Nanobody substitutions against a Lar family restriction alleviation protein

The target was a restriction alleviation protein of the Lar family, and the binder was a nanobody, numbered here sequentially along its chain.

Target sequence: MKLPVCPDCGLPPEFHWKNYTFGSCSGSLKCPNEHYRVQHSYWAGGKNKARHALEQKWAEAVNKIEVKNG

Starting nanobody: QVQLVESVGGLVQPGDSLRLSCAASGPFSSSTIMAWFRQVPGKEREFVSHIESGEPPDYADSVEGRFTISRDSAKRTVYLQMNTLAPEDTAAYYCAAVRRSYRGDDPYFEVSSWGQGTLVTVSS

Predicted complex (target, then binder):
Amino acid sequence: MKLPVCPDCGLPPEFHWKNYTFGSCSGSLKCPNEHYRVQHSYWAGGKNKARHALEQKWAEAVNKIEVKNG
Amino acid sequence: QVQLVESVGGLVQPGDSLRLSCAASGPFSSSTIMAWFRQVPGKEREFVSHIESGEPPDYADSVEGRFTISRDSAKRTVYLQMNTLAPEDTAAYYCAAVRRSYRGDDPYFEVSSWGQGTLVTVSS
């Protein structure tokens, strides 16, 4: 299990992906209730690296929230 | 507007190396993302690599481990070192200036300037 759940609602985050011109892409990882969201720009063909970057950003964001609340 | 001029490409054999350079002139920020793209006839222009100050370079999966992007200390020239070239690397190569932009809440990369392109042919 790689991703912490949303600290507000306890639900696992979900990936969202969009494609733009010239292979420019946007990814996000957010809880279903949209309490927290992280984002990453990438180029087409780089989705695996983008997934890892989003996972890292999500984990860091949740850790910061839990540290501040604890 | 930034003007970008690529070096002359070439005709090479499989397994050869080639180094491309791209010189920028006009209004130019050291924080500008510099990128390389390529286009095979009949296909869309595709990302090859980019370099952004303060970030590790990024590469398309198809070139990672073989190509290296770099920038000189003056930040006006970007290079693409292409090793272990194969026929599938045959393409017109374009230098590009890129900035981070937004569409609604979605961040994405936006090409602000293109070079004229230079042909690299790897014999089959």

The site lay mainly on the target's strands, which presented Lys18, Tyr20, Arg37, Gln39, Trp43 and several serines, with Phe22 in a loop and Lys49 in a helix. All structures and outcomes here were computed, and no affinity was measured. Each mutant was made from, and compared with, the best design so far, called the baseline. Substitutions always refer to the nanobody.

1. His50Leu with Asp105His was predicted to weaken binding. In the baseline, His50 in CDR2 hydrogen-bonded to target Trp43, while Asp105 in CDR3 formed a salt bridge with target Arg37 and a backbone hydrogen bond to Gln39. The mutant could not be placed reliably on the target. Losing either polar side chain may have been responsible.

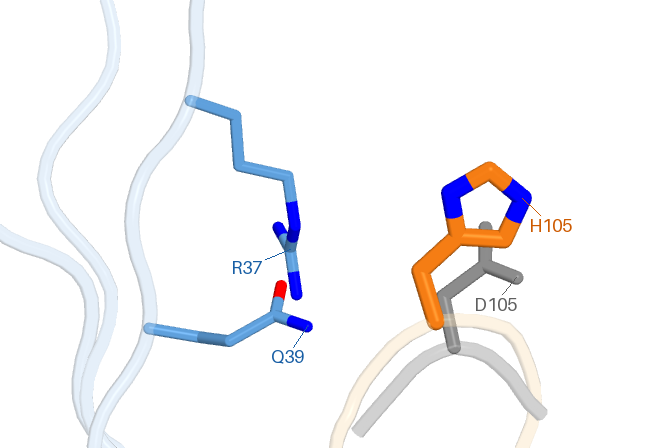
Asp105His beside target Arg37 and Gln39, with the old side chain gray, the new one orange and target residues blue. Each close-up shows one of several predicted models, with close polar atoms joined by dashes; the text follows the consensus of the predictions, so the two can differ.

2. Tyr59Glu with Phe109Trp was also predicted to weaken binding, and its binding mode was uncertain. Tyr59 in CDR2 had made a backbone hydrogen bond to target Lys49. Phe109 in CDR3 had made one to target Ser24 and rested against Ser41, Tyr42 and Trp43. Tryptophan may have been too bulky there, although it was not tested alone.

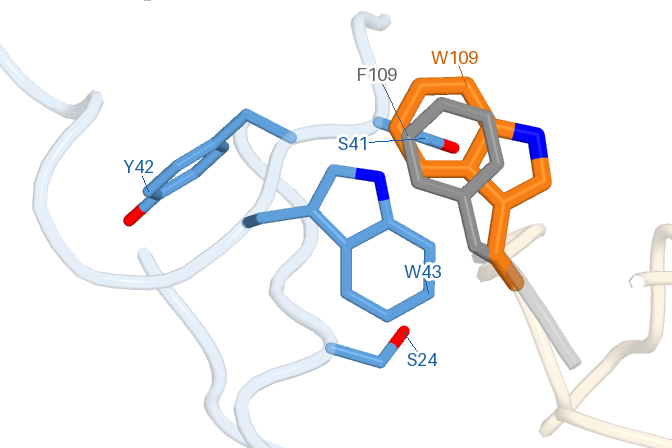
Phe109Trp with target Ser24, Ser41, Tyr42 and Trp43.

3. For Asp105Ser with Phe109Trp, the prediction was weaker binding. No dependable model of the complex emerged. Serine lacked the charge that had paired with target Arg37, and the larger ring was again present at 109, so either could have contributed.

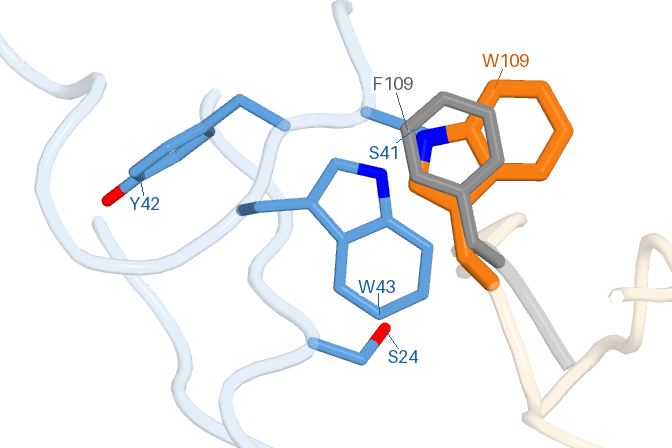
Phe109Trp in mutant 3, near target Ser24, Ser41, Tyr42 and Trp43.

4. Pro107Tyr, in CDR3, was predicted to strengthen binding and became the baseline. Proline had touched target Gln39 and made backbone hydrogen bonds to Ser26 and Ser41. Tyrosine lay against both Gln39 and Ser41, and its backbone now bonded to Gln39. Unlike proline, it has a backbone NH to donate, which plausibly suited pairing with a target strand. The gain came even though nanobody Asp105 lost its bonds to target Arg37 and Gln39, and Asp106 lost its hydrogen bond to target Tyr20.

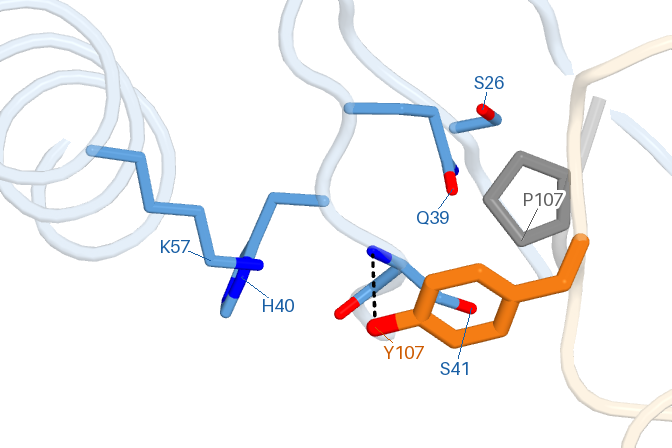
Pro107Tyr with target Ser26, Gln39, His40, Ser41 and Lys57.

5. Phe109Gly was predicted to weaken binding greatly, and left no trustworthy placement of the nanobody. Glycine removed the ring that had covered target Ser41, Tyr42 and Trp43, and it would also make the backbone facing Ser24 more flexible. As a lone substitution, it showed how much the modelled interface depended on this position.

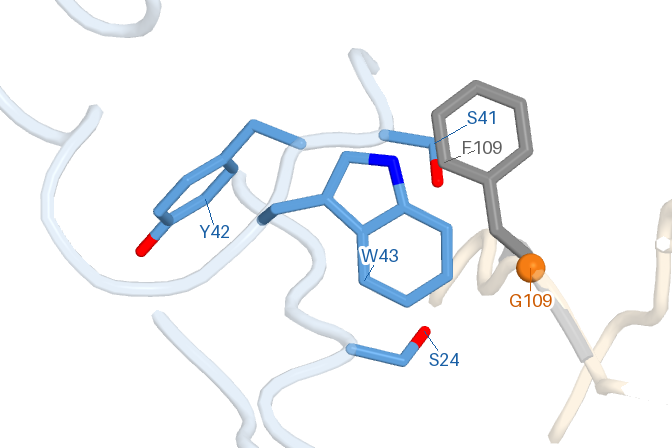
Phe109Gly, laid onto the earlier design's pose, with target Ser24, Ser41, Tyr42 and Trp43.

6. Together, Asp106Tyr and Tyr108Phe in CDR3 were predicted to strengthen binding, and both were carried forward. In the baseline, Asp106 had paired with target Arg37 and touched Gln39. Tyr106 spread across target Lys18, Ser26, Gly27, Ser28 and Gln39 and hydrogen-bonded to Ser28, while Phe108 kept its predecessor's contact with target Tyr20. Nanobody Asp105 and Tyr107 gained backbone bonds to target Arg37 and Ser26 respectively. Tyr107 no longer lay against Gln39 and Ser41, and Tyr59 lost its bond to target Lys49. A broad ring seemed well suited to a surface of small residues, but the two substitutions were not separated.

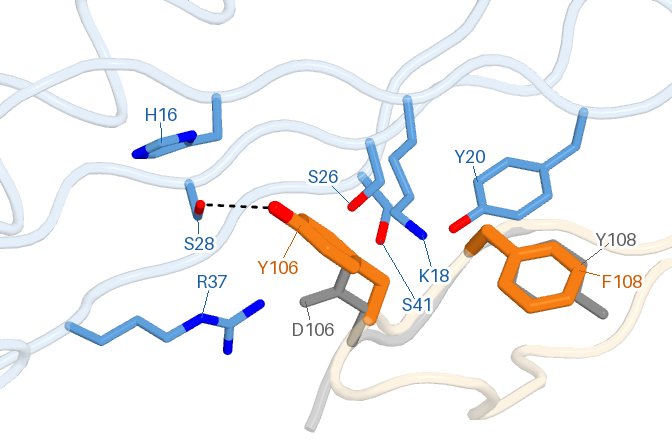
Asp106Tyr and Tyr108Phe with target His16, Lys18, Tyr20, Ser26, Ser28, Arg37 and Ser41.

7. His50Met with Tyr107Met was predicted to weaken binding sharply. Met50 still touched target Trp43 but lacked histidine's hydrogen bond, whereas Met107 kept the backbone bonds to target Ser26, Gln39 and Ser41. Nanobody Tyr106 lost contact with target Gly27, and Phe109 with target Tyr42, although the Tyr59 bond to Lys49 returned. The missing bond to Trp43 was a plausible cause, but a cost at 107 could not be excluded.

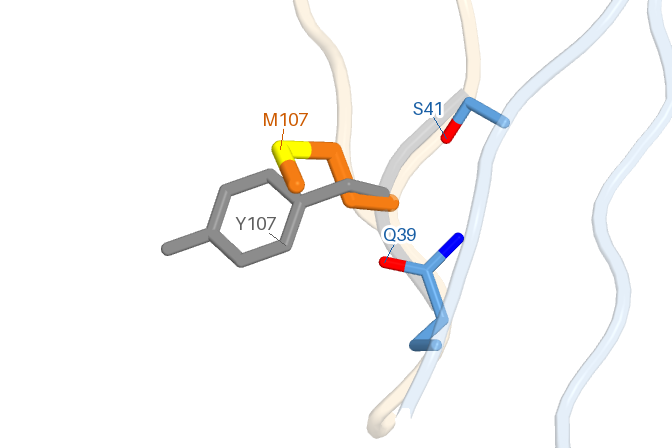
Tyr107Met with target Gln39 and Ser41.

8. Much weaker binding was predicted for Tyr106Val with Phe109Lys. The complex could not be modelled with confidence. Valine was probably too small to span the patch from target Lys18 to Gln39, and lysine brought a charge to where a ring had met target Tyr42 and Trp43. Their separate effects were unknown.

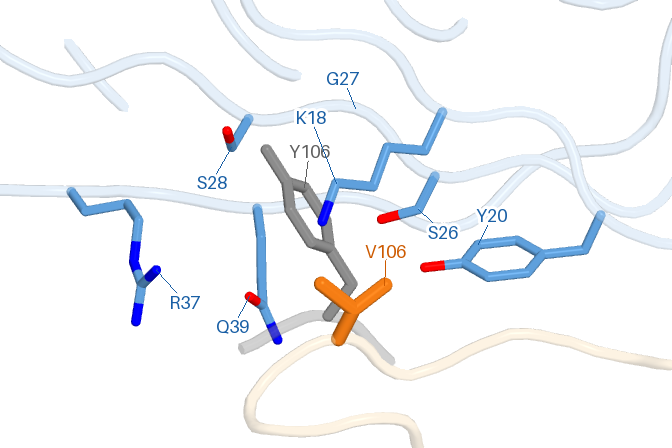
Tyr106Val with target Lys18, Tyr20, Ser26, Gly27, Ser28, Arg37 and Gln39.

9. Arg103Asp, in CDR3, was predicted to strengthen binding and gave the next baseline. Arginine had only grazed target Tyr20. Aspartate lay against that ring, hydrogen-bonded to it and formed a salt bridge with target Lys18, while nanobody Asp105 regained its salt bridge with target Arg37. Reversing the charge probably suited this positively charged part of the site.

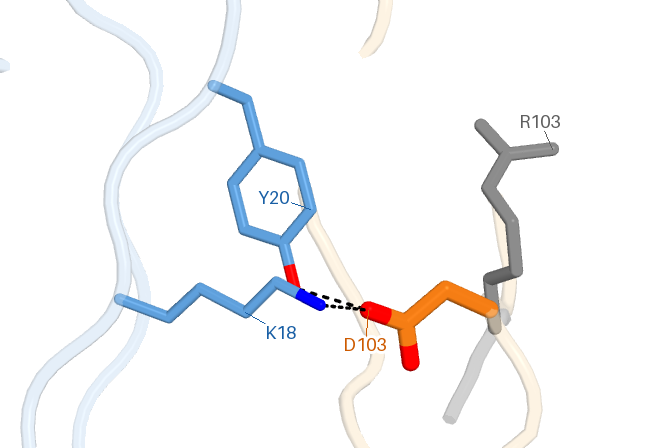
Arg103Asp with target Lys18 and Tyr20.

10. Val111Ile, in CDR3, left predicted binding about the same and was not kept. Valine had made only marginal contact with target Trp43, whereas the larger isoleucine met both Phe22 and Trp43. Nanobody Tyr59 also regained its bond to target Lys49. These added contacts brought no clear benefit.

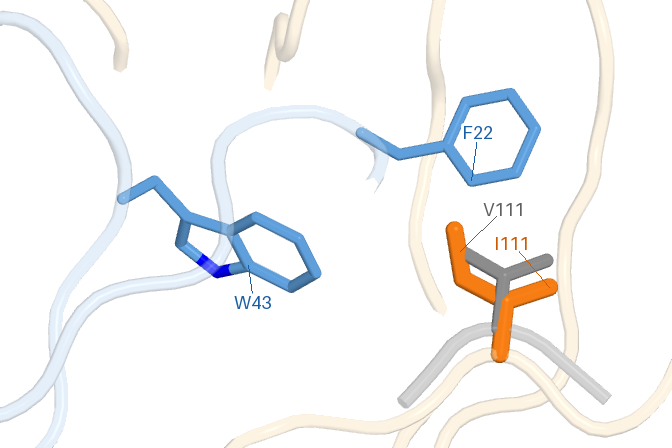
Val111Ile with target Phe22 and Trp43.

11. Tyr106Pro was predicted to weaken binding severely. Proline retained contact with target Ser26 and Gln39 but gave up Lys18, Gly27 and Ser28, including the hydrogen bond. Neighbouring nanobody Asp105 lost its backbone bond to target Arg37. Reduced coverage and a constrained backbone were both likely costs.

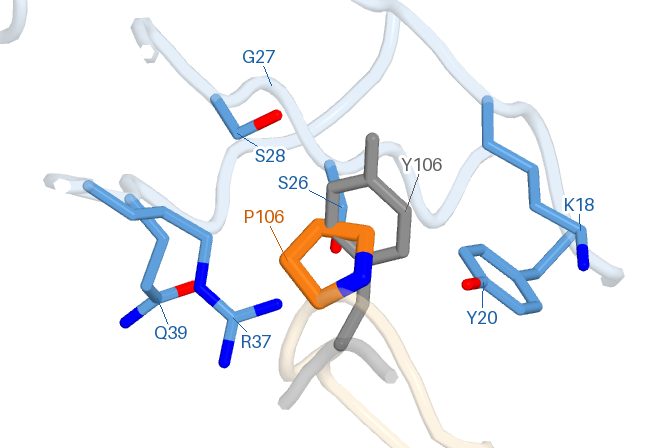
Tyr106Pro with target Lys18, Tyr20, Ser26, Gly27, Ser28, Arg37 and Gln39.

12. With Phe108Arg, predicted binding weakened greatly. Phenylalanine had rested against target Tyr20. Arginine instead formed a salt bridge with target Asp8 and touched and hydrogen-bonded to Tyr36, both outside the original site. This suggested that the nanobody had shifted to a less favorable position once the aromatic pairing was gone.

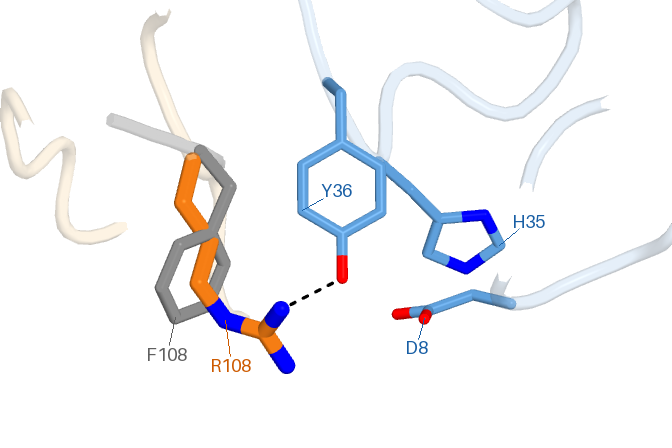
Phe108Arg with target Asp8, His35 and Tyr36, with the old binder laid onto the new pose.

13. Ser53Ile, in CDR2, made no appreciable difference to predicted binding, so the baseline stood. Neither side chain made consistent contact with the target, which probably explained the tolerance. The bond between nanobody Tyr59 and target Lys49 reappeared, again without evident benefit.

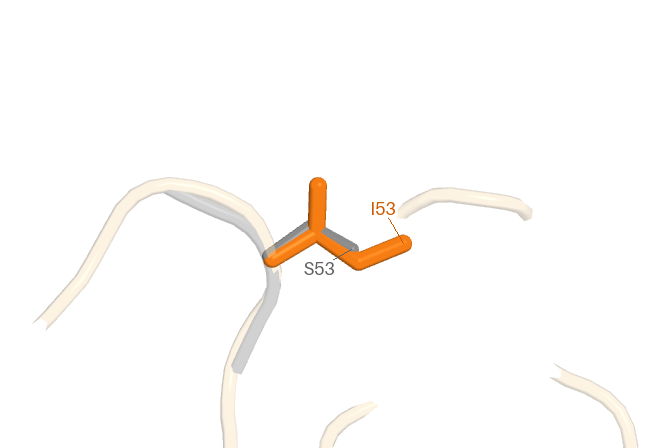
Ser53Ile, with no target residue close enough to be drawn.

14. Phe109Tyr was predicted to leave binding essentially unchanged and was not adopted. Tyrosine preserved the backbone bond to target Ser24 and the contacts with Ser41, Tyr42 and Trp43. The shared six-membered ring appeared to be what mattered, and the hydroxyl found no new partner.

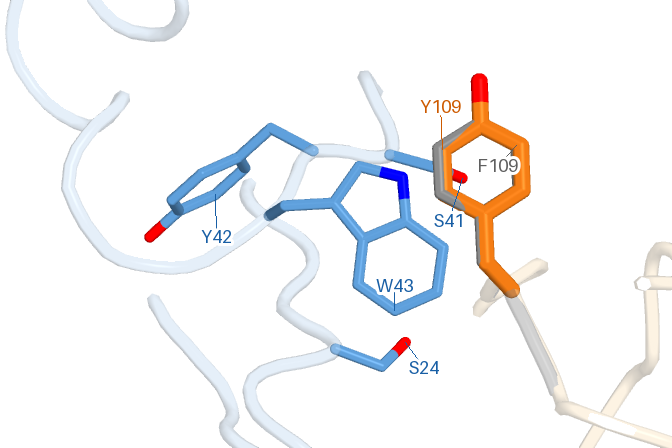
Phe109Tyr with target Ser24, Ser41, Tyr42 and Trp43.

15. His50Ile was predicted to weaken binding. Isoleucine touched target Trp43 but could not hydrogen-bond to it. Nanobody Val98 also lost contact with Trp43, and Phe109 with target Tyr42. Along with the leucine and methionine mutants, this suggested that hydrophobic contact could not replace histidine's polar interaction.

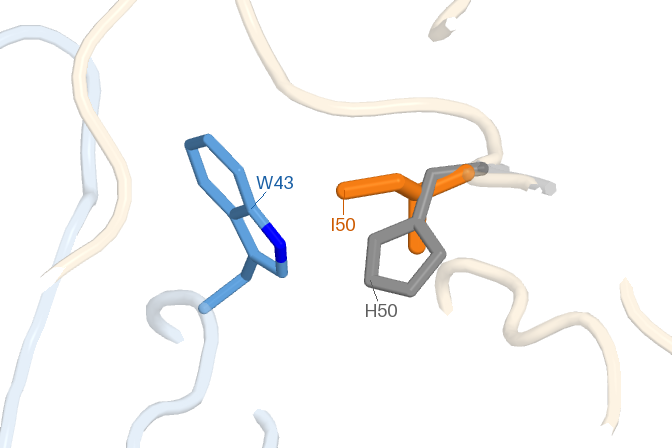
His50Ile with target Trp43.

16. Ser101Ala with Val111Ile, both in CDR3, had little effect on predicted binding, and neither was retained. Position 101 had no persistent target contact before or after. Ile111 reached target Phe22, where valine had only brushed Trp43, but as in mutant 10 the added bulk gave no clear gain.

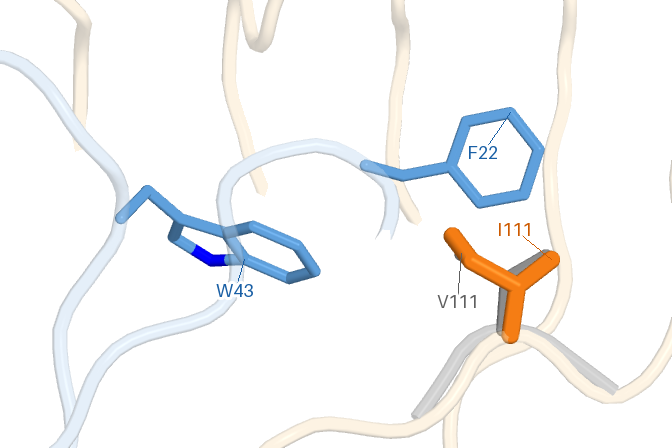
Val111Ile in mutant 16, with target Phe22 and Trp43.

The best design was mutant 9, which carried Arg103Asp, Asp106Tyr, Pro107Tyr and Tyr108Phe. It was predicted to bind far more strongly than the starting nanobody, and its interface was modelled with confidence.

Final nanobody: QVQLVESVGGLVQPGDSLRLSCAASGPFSSSTIMAWFRQVPGKEREFVSHIESGEPPDYADSVEGRFTISRDSAKRTVYLQMNTLAPEDTAAYYCAAVRRSYDGDYYFFEVSSWGQGTLVTVSS

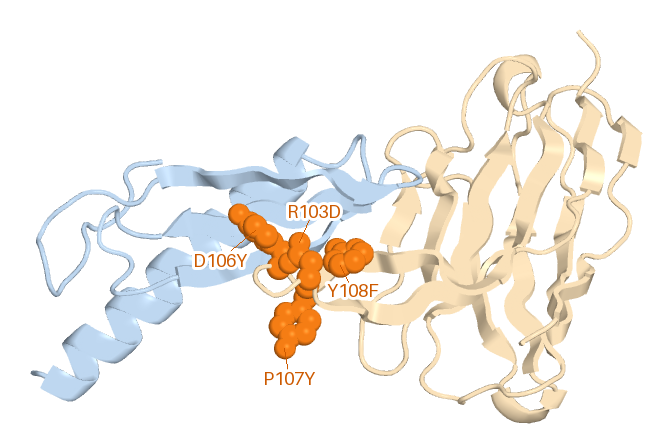
The final complex, with the target pale blue, the binder pale orange and the side chains that differ from the start as orange spheres.

Overall, the predictions favored a CDR3 that bonded to the target's strands through its backbone and covered them with aromatic rings. They favored aspartates at nanobody positions 103 and 105, facing target Lys18 and Arg37, and tyrosine at 106 across target Ser26 to Ser28. Tyrosine was preferred to proline at 107, with phenylalanine at 108 against target Tyr20 and phenylalanine or tyrosine at 109 against target Tyr42 and Trp43.

Target Trp43 was best served by a hydrogen bond from nanobody His50, with Phe37, Phe47 and Val98 around it. Nanobody Asp58 and Glu64 paired with target Lys49, and Trp114 met target Phe22, though none of these three was varied. The predictions argued against aliphatic residues at 50, proline at 106, arginine at 108 and glycine at 109. Valine at 106 and lysine or tryptophan at 109 also fared poorly, but only combinations were tested. The substitutions tried at 53, 101 and 111 offered no predicted advantage.